# Shaping a minibinder against heat shock factor-binding protein 1

A lone phenylalanine is the only aromatic residue at this helical site on heat shock factor-binding protein 1. Beyond it runs a stripe of aliphatic side chains, bordered by charged ones. All structures and outcomes here are model predictions, so experiments might show something different.

Target sequence: MTDTKQDIADPADGKNVQDLTQFVQQLLEQMQNNFQSMSDRIIGRIDEMGNRIDDLEKSVADLMMQAGVDESEKADK

Starting binder, 92 residues: SAIRRKLRELRAYSQATIPALAIAIRITRANYKAAKANVDDIKRRKGPGDPLDKDEDDQVSQYNFFKNLLAMEINMYNRLRRILRIVNRPLA

Structure prediction before any mutation:
Amino acid sequence: MTDTKQDIADPADGKNVQDLTQFVQQLLEQMQNNFQSMSDRIIGRIDEMGNRIDDLEKSVADLMMQAGVDESEKADK
Amino acid sequence: SAIRRKLRELRAYSQATIPALAIAIRITRANYKAAKANVDDIKRRKGPGDPLDKDEDDQVSQYNFFKNLLAMEINMYNRLRRILRIVNRPLA
């Protein structure tokens, strides 16, 4: 039978159930507190993307207008 | 030319962003469905006008958040698809 080296960084081996319960409870509290923070971050990224798409749409409109003007100038000349 | 460079930039952004947004929509739709199930459960347990407790208010807020986020993501996806269709038309 192969001996597995004990984790020295985990001296509370006999307390793992209680430590796990506290960890899960802390994680659940972090998830509750983090929803607002995550929501704010997601909204911020959505706003940035929306602004970028607005700019893209304006650029497309400008390019189509310039291409129409350029083709019209070419045809007239 | 400046026009051709601008079209390449529009195309590149749209081509890179559309797949990422499709993944985001899939994730957001899953969260929306889970949040809707929670709100539907509240509706089964409570009549109209019954006051919501704090956890129920939070679940309704999460539902509204994911519903609105999904709508915004789909709108942006459709707009990028339209941009890509326009810029992939005819430089023939």

Each step makes one or more replacements in the parent, the best binder so far, and is judged against it.

## The middle of the stripe and its acidic edge

Step 1 is S14Y/F65H, and its predicted binding outlook is strongly negative. In the parent, Phe65 on helix 2 lies against target Phe35, Ser39, Ile42 and Ile43, while Ser14 on helix 1 has no steady partner. The variant yields no reliable complex. Histidine may be too polar for that greasy patch, though the tyrosine could share the blame.

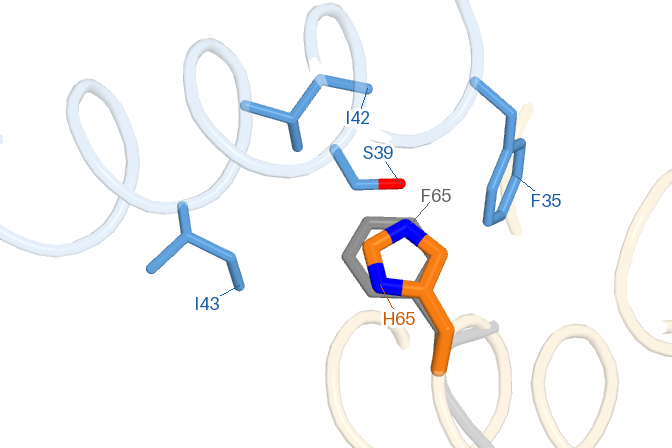
F65H overlaid on the parent's pose near target Phe35, Ser39, Ile42 and Ile43, with the old side chain gray, the new one orange and target residues blue. Here and below, any dashes link polar atoms that lie close in one sampled model; a bond that most other predictions lack is treated as absent in the text.

With R79Q in step 2, the binder's modelled hold loosens sharply. Arg79 on helix 2 rests on target Ile53 and forms salt bridges with Asp54 and Glu57. With neutral glutamine, the binder cannot be placed confidently, which suggests that the charge pairing anchors it.

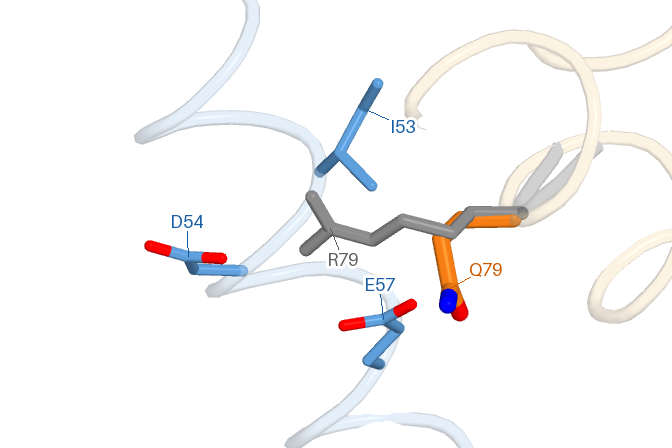
R79Q overlaid on the parent's pose, beside target Ile53, Asp54 and Glu57.

Relative to the parent, L10W/R79N in step 3 makes the predicted interaction far weaker. No dependable pose emerges. Asparagine cannot replace Arg79's salt bridges, and tryptophan may crowd the spot where Leu10 on helix 1 meets target Leu56 and Val60.

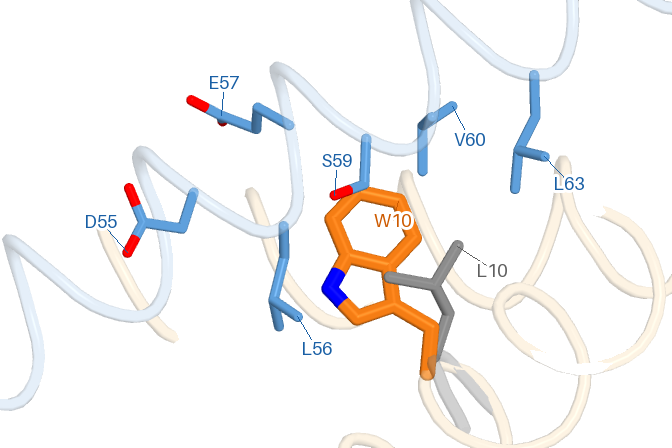
L10W overlaid on the parent's pose, near target Leu56, Ser59, Val60 and Leu63.

With M76H in place at step 4, the binder is expected to bind much better. Met76 on helix 2 touches target Ile46, Met49 and Ile53. Histidine keeps these partners, adds Gly50 and hydrogen-bonds to the backbone of Ile46. A compact side chain may settle beside the glycine more readily than long, flexible methionine. This variant becomes the parent.

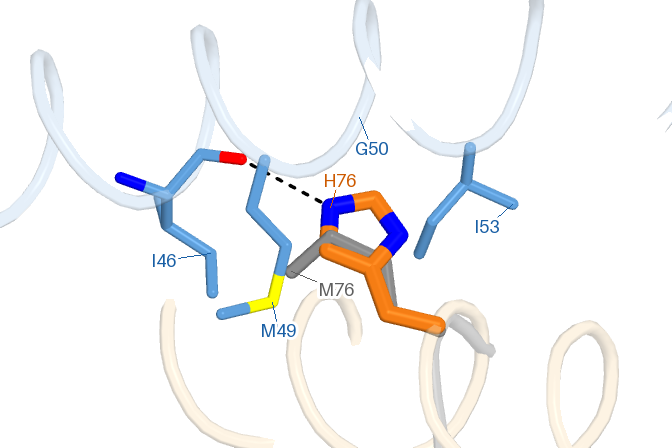
M76H among target Ile46, Met49, Gly50 and Ile53.

For L21M/V87I in step 5, the computed outlook is negative. Binder position 21 still meets target Met49, and Ile87 sits against target Val60, which valine only grazed. However, binder Leu10 and Ile83 lose Val60, and binder Thr17 loses Met49, so the pair may disturb neighboring packing. The parent stays.

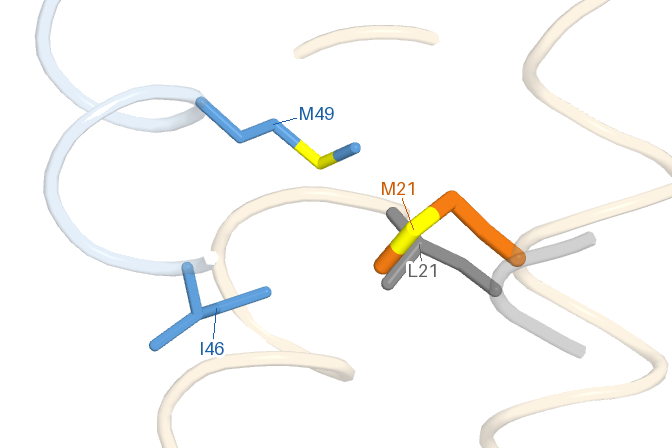
L21M beside target Ile46 and Met49.

## Along the binder's second helix

With D58L/P90M in step 6, the predicted hold tightens. Binder position 58 trades a hydrogen bond to target Gln32 for packing against Met31, Gln32 and Phe35. At the helix's other end, Met90 reaches target Leu63 and Met64, where proline made no lasting contact. Added nonpolar contact at either end could explain the gain, and both replacements carry forward.

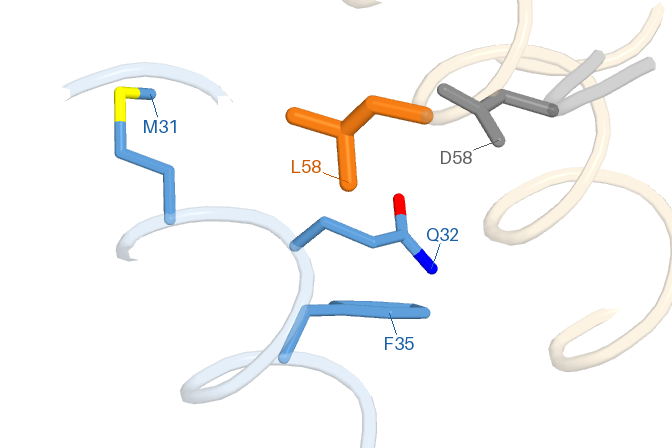
D58L beside target Met31, Gln32 and Phe35.

Relative to this new parent, E73W/H76N in step 7 makes the modelled interaction weaker. Binder Trp73 covers target Ile46 and Met49, where glutamate only brushed Ile46. Binder Asn76, however, retains just Ile53 of histidine's partners, and binder Leu10 slips off target Ser59 and Val60. The lost packing may outweigh what tryptophan adds, and neither replacement is kept.

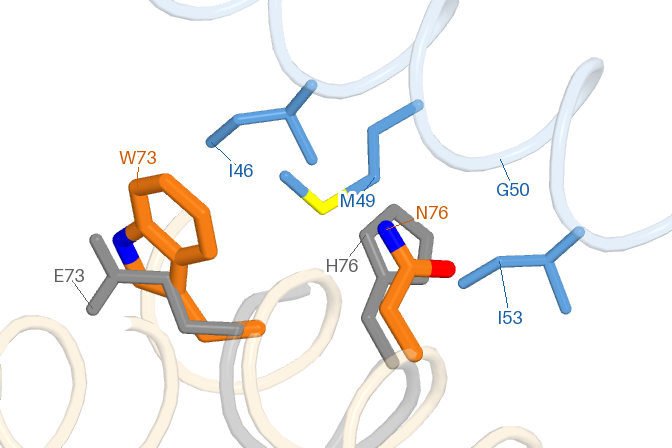
E73W/H76N beside target Ile46, Met49, Gly50 and Ile53.

With K54H/M72N/I83K in step 8, the binder is expected to bind far worse. In the parent, Lys54 touches target Leu28, Met72 meets target Ile46, and Ile83 lies against target Leu56 and Glu57. The variant has no trustworthy pose. Putting polar groups on the hydrophobic stripe is a plausible cause, although the replacements cannot be judged separately.

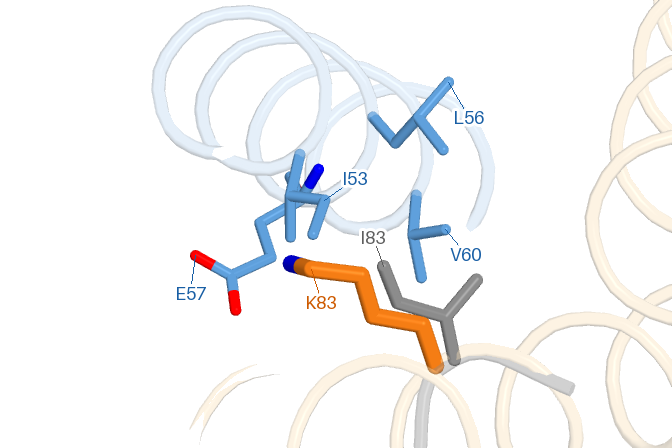
I83K overlaid on the parent's pose, near target Ile53, Leu56, Glu57 and Val60.

## The outer edges of the site

Step 9, L7F, has a neutral predicted outlook. Leu7 on helix 1 touches target Leu63, and phenylalanine also reaches Met64. Meanwhile, binder Ile3 moves from target Leu63 to Ala67, and binder Met90 loses Leu63. The ring seems mainly to redistribute packing, and the parent keeps leucine.

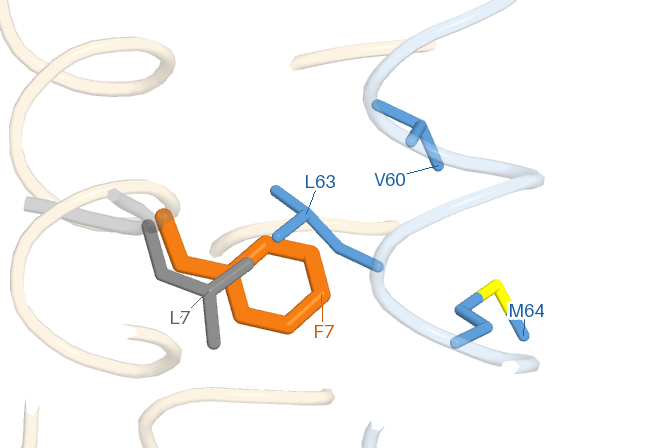
L7F near target Val60, Leu63 and Met64.

With L58E in step 10, the computed hold is essentially unchanged. Glutamate only skims target Gln32 and Phe35, giving up leucine's packing there and on Met31. Binder Leu58 stays but appears dispensable, hinting that Met90 mattered more in step 6.

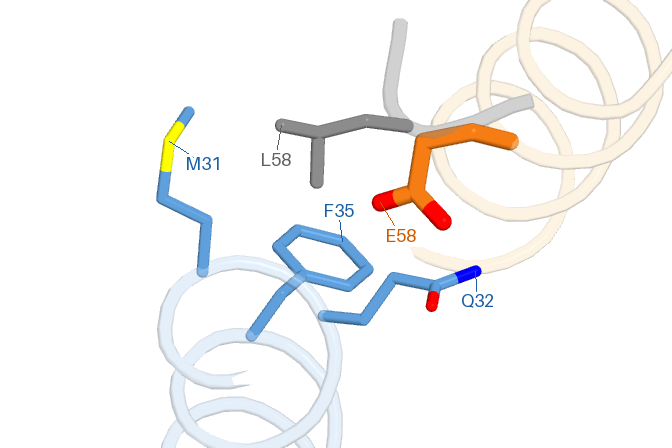
L58E beside target Met31, Gln32 and Phe35.

K54E, in step 11, makes the predicted interaction neither stronger nor weaker than the parent's. Binder Lys54 leans on target Leu28, whereas glutamate makes glancing contact with Gln25, Leu28, Glu29 and Gln32. Tolerance of a charge reversal suggests a peripheral position. Lysine is retained.

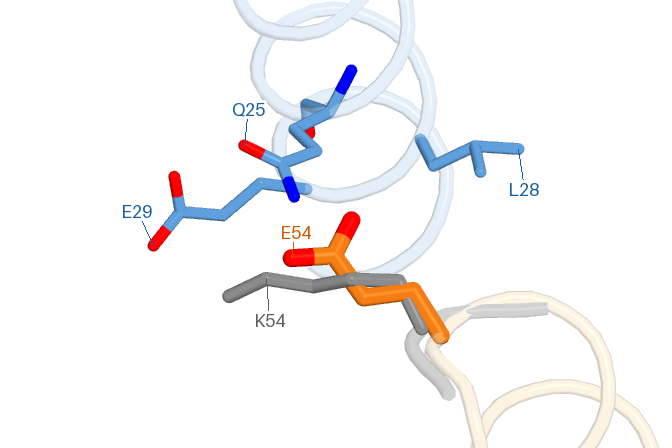
K54E near target Gln25, Leu28 and Glu29.

With D57R/L58N in step 12, the binder is expected to bind about as well as before. Binder position 57 loses its faint contact with target Gln32, and Asn58 keeps only Gln32 of leucine's partners. Other contacts may compensate: binder Lys54 forms a salt bridge with target Glu29, and binder Gln62 hydrogen-bonds to target Gln32. The parent stands.

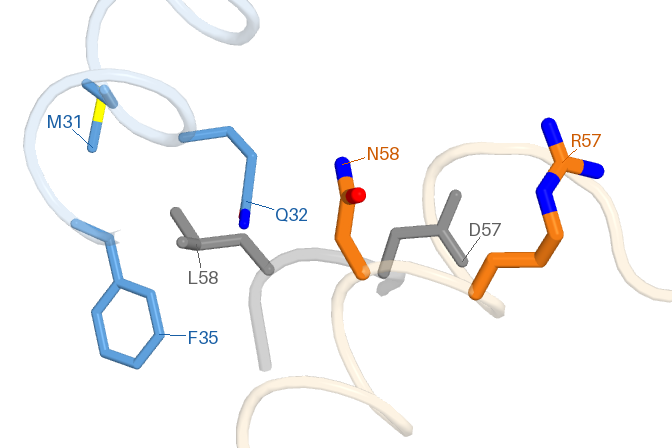
D57R/L58N beside target Met31, Gln32 and Phe35.

## Across both binder helices

For L21F/L58Q/R79E in step 13, the modelled outlook is strongly negative. No convincing complex forms. Glutamate at binder position 79 would face target Asp54 and Glu57, turning attraction into repulsion. That is the likeliest cause, since position 58 tolerates polar residues, though a larger ring against target Met49 may contribute.

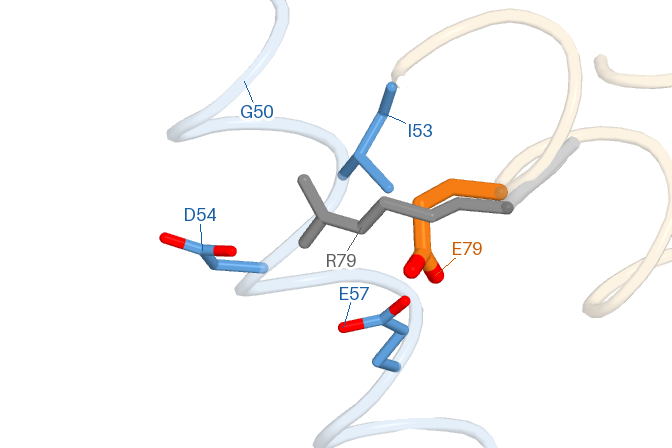
R79E overlaid on the parent's pose, near target Gly50, Ile53, Asp54 and Glu57.

With S61K in step 14, the predicted hold stays much the same. Serine and lysine at this helix 2 position both merely graze target Phe35, so the added length and charge apparently find no partner. Serine remains.

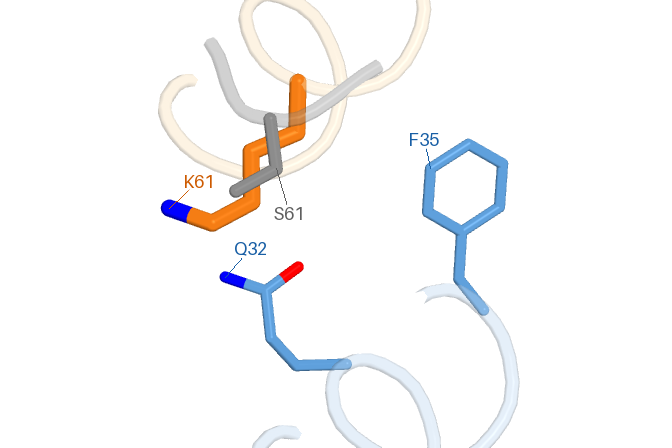
S61K near target Gln32 and Phe35.

Relative to the parent, H76L in step 15 leaves the computed interaction about as strong. Leucine keeps target Met49 and Ile53 but loses Ile46, Gly50 and the backbone hydrogen bond, while binder Leu10 loses target Ser59 and Val60. The contacts alone do not explain the tie, but it suggests that compact bulk matters more here than the hydrogen bond. Histidine stays.

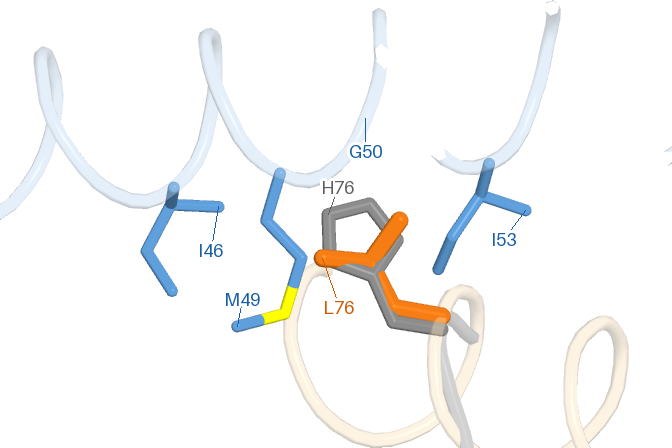
H76L among target Ile46, Met49, Gly50 and Ile53.

With L10I/D55L/D57Q in step 16, the binder is expected to bind better. Binder Ile10 keeps target Leu56 and Val60 but releases Ser59. Binder Leu55 settles against target Leu28, which aspartate hardly reached, and binder Lys54 gains target Gln25. Binder Gln57 loses aspartate's faint touch on target Gln32. The leucine pairing plausibly helps, but no replacement is tested alone, and all three are kept.

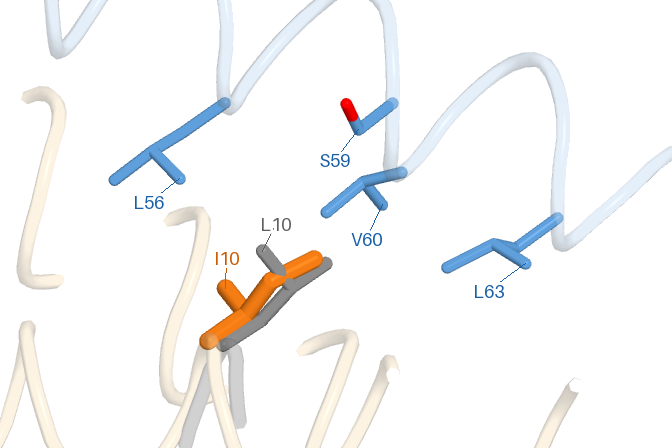
L10I beside target Leu56, Ser59, Val60 and Leu63.

## What the target wants from a binder

The best design carries L10I/D55L/D57Q/D58L/M76H/P90M. Its interface is modelled with confidence, and it is predicted to bind far better than the start.

Its sequence: SAIRRKLREIRAYSQATIPALAIAIRITRANYKAAKANVDDIKRRKGPGDPLDKLEQLQVSQYNFFKNLLAMEINHYNRLRRILRIVNRMLA

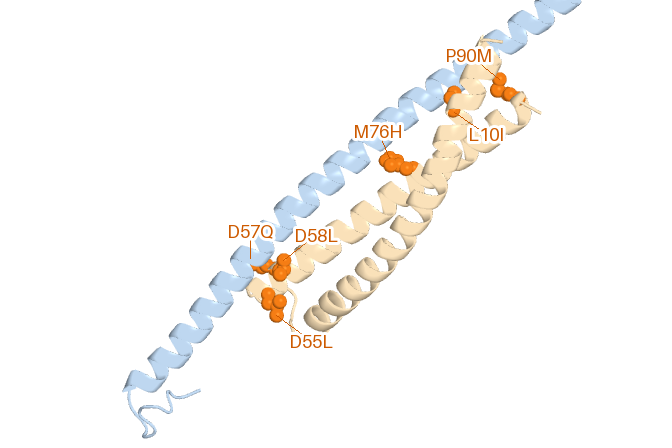
The final complex, with the target pale blue, the binder pale orange and side chains that differ from the start as orange spheres.

The predictions favor a continuous nonpolar face along the target's stripe, with binder Arg79 paired to target Asp54 and Glu57. Binder position 76 does best with a compact but substantial side chain, histidine or leucine. Evidence from combined replacements also supports phenylalanine at binder position 65 and nonpolar residues at 10, 72 and 83, with Leu55 and Met90 extending the face toward target Leu28 and Met64.

Binder positions 54, 58 and 61 accept changes in charge, and position 7 accepts an aromatic ring, with little predicted effect. The models argue most clearly against losing the positive charge at 79 and, less directly, against polar side chains at 65, 72 and 83.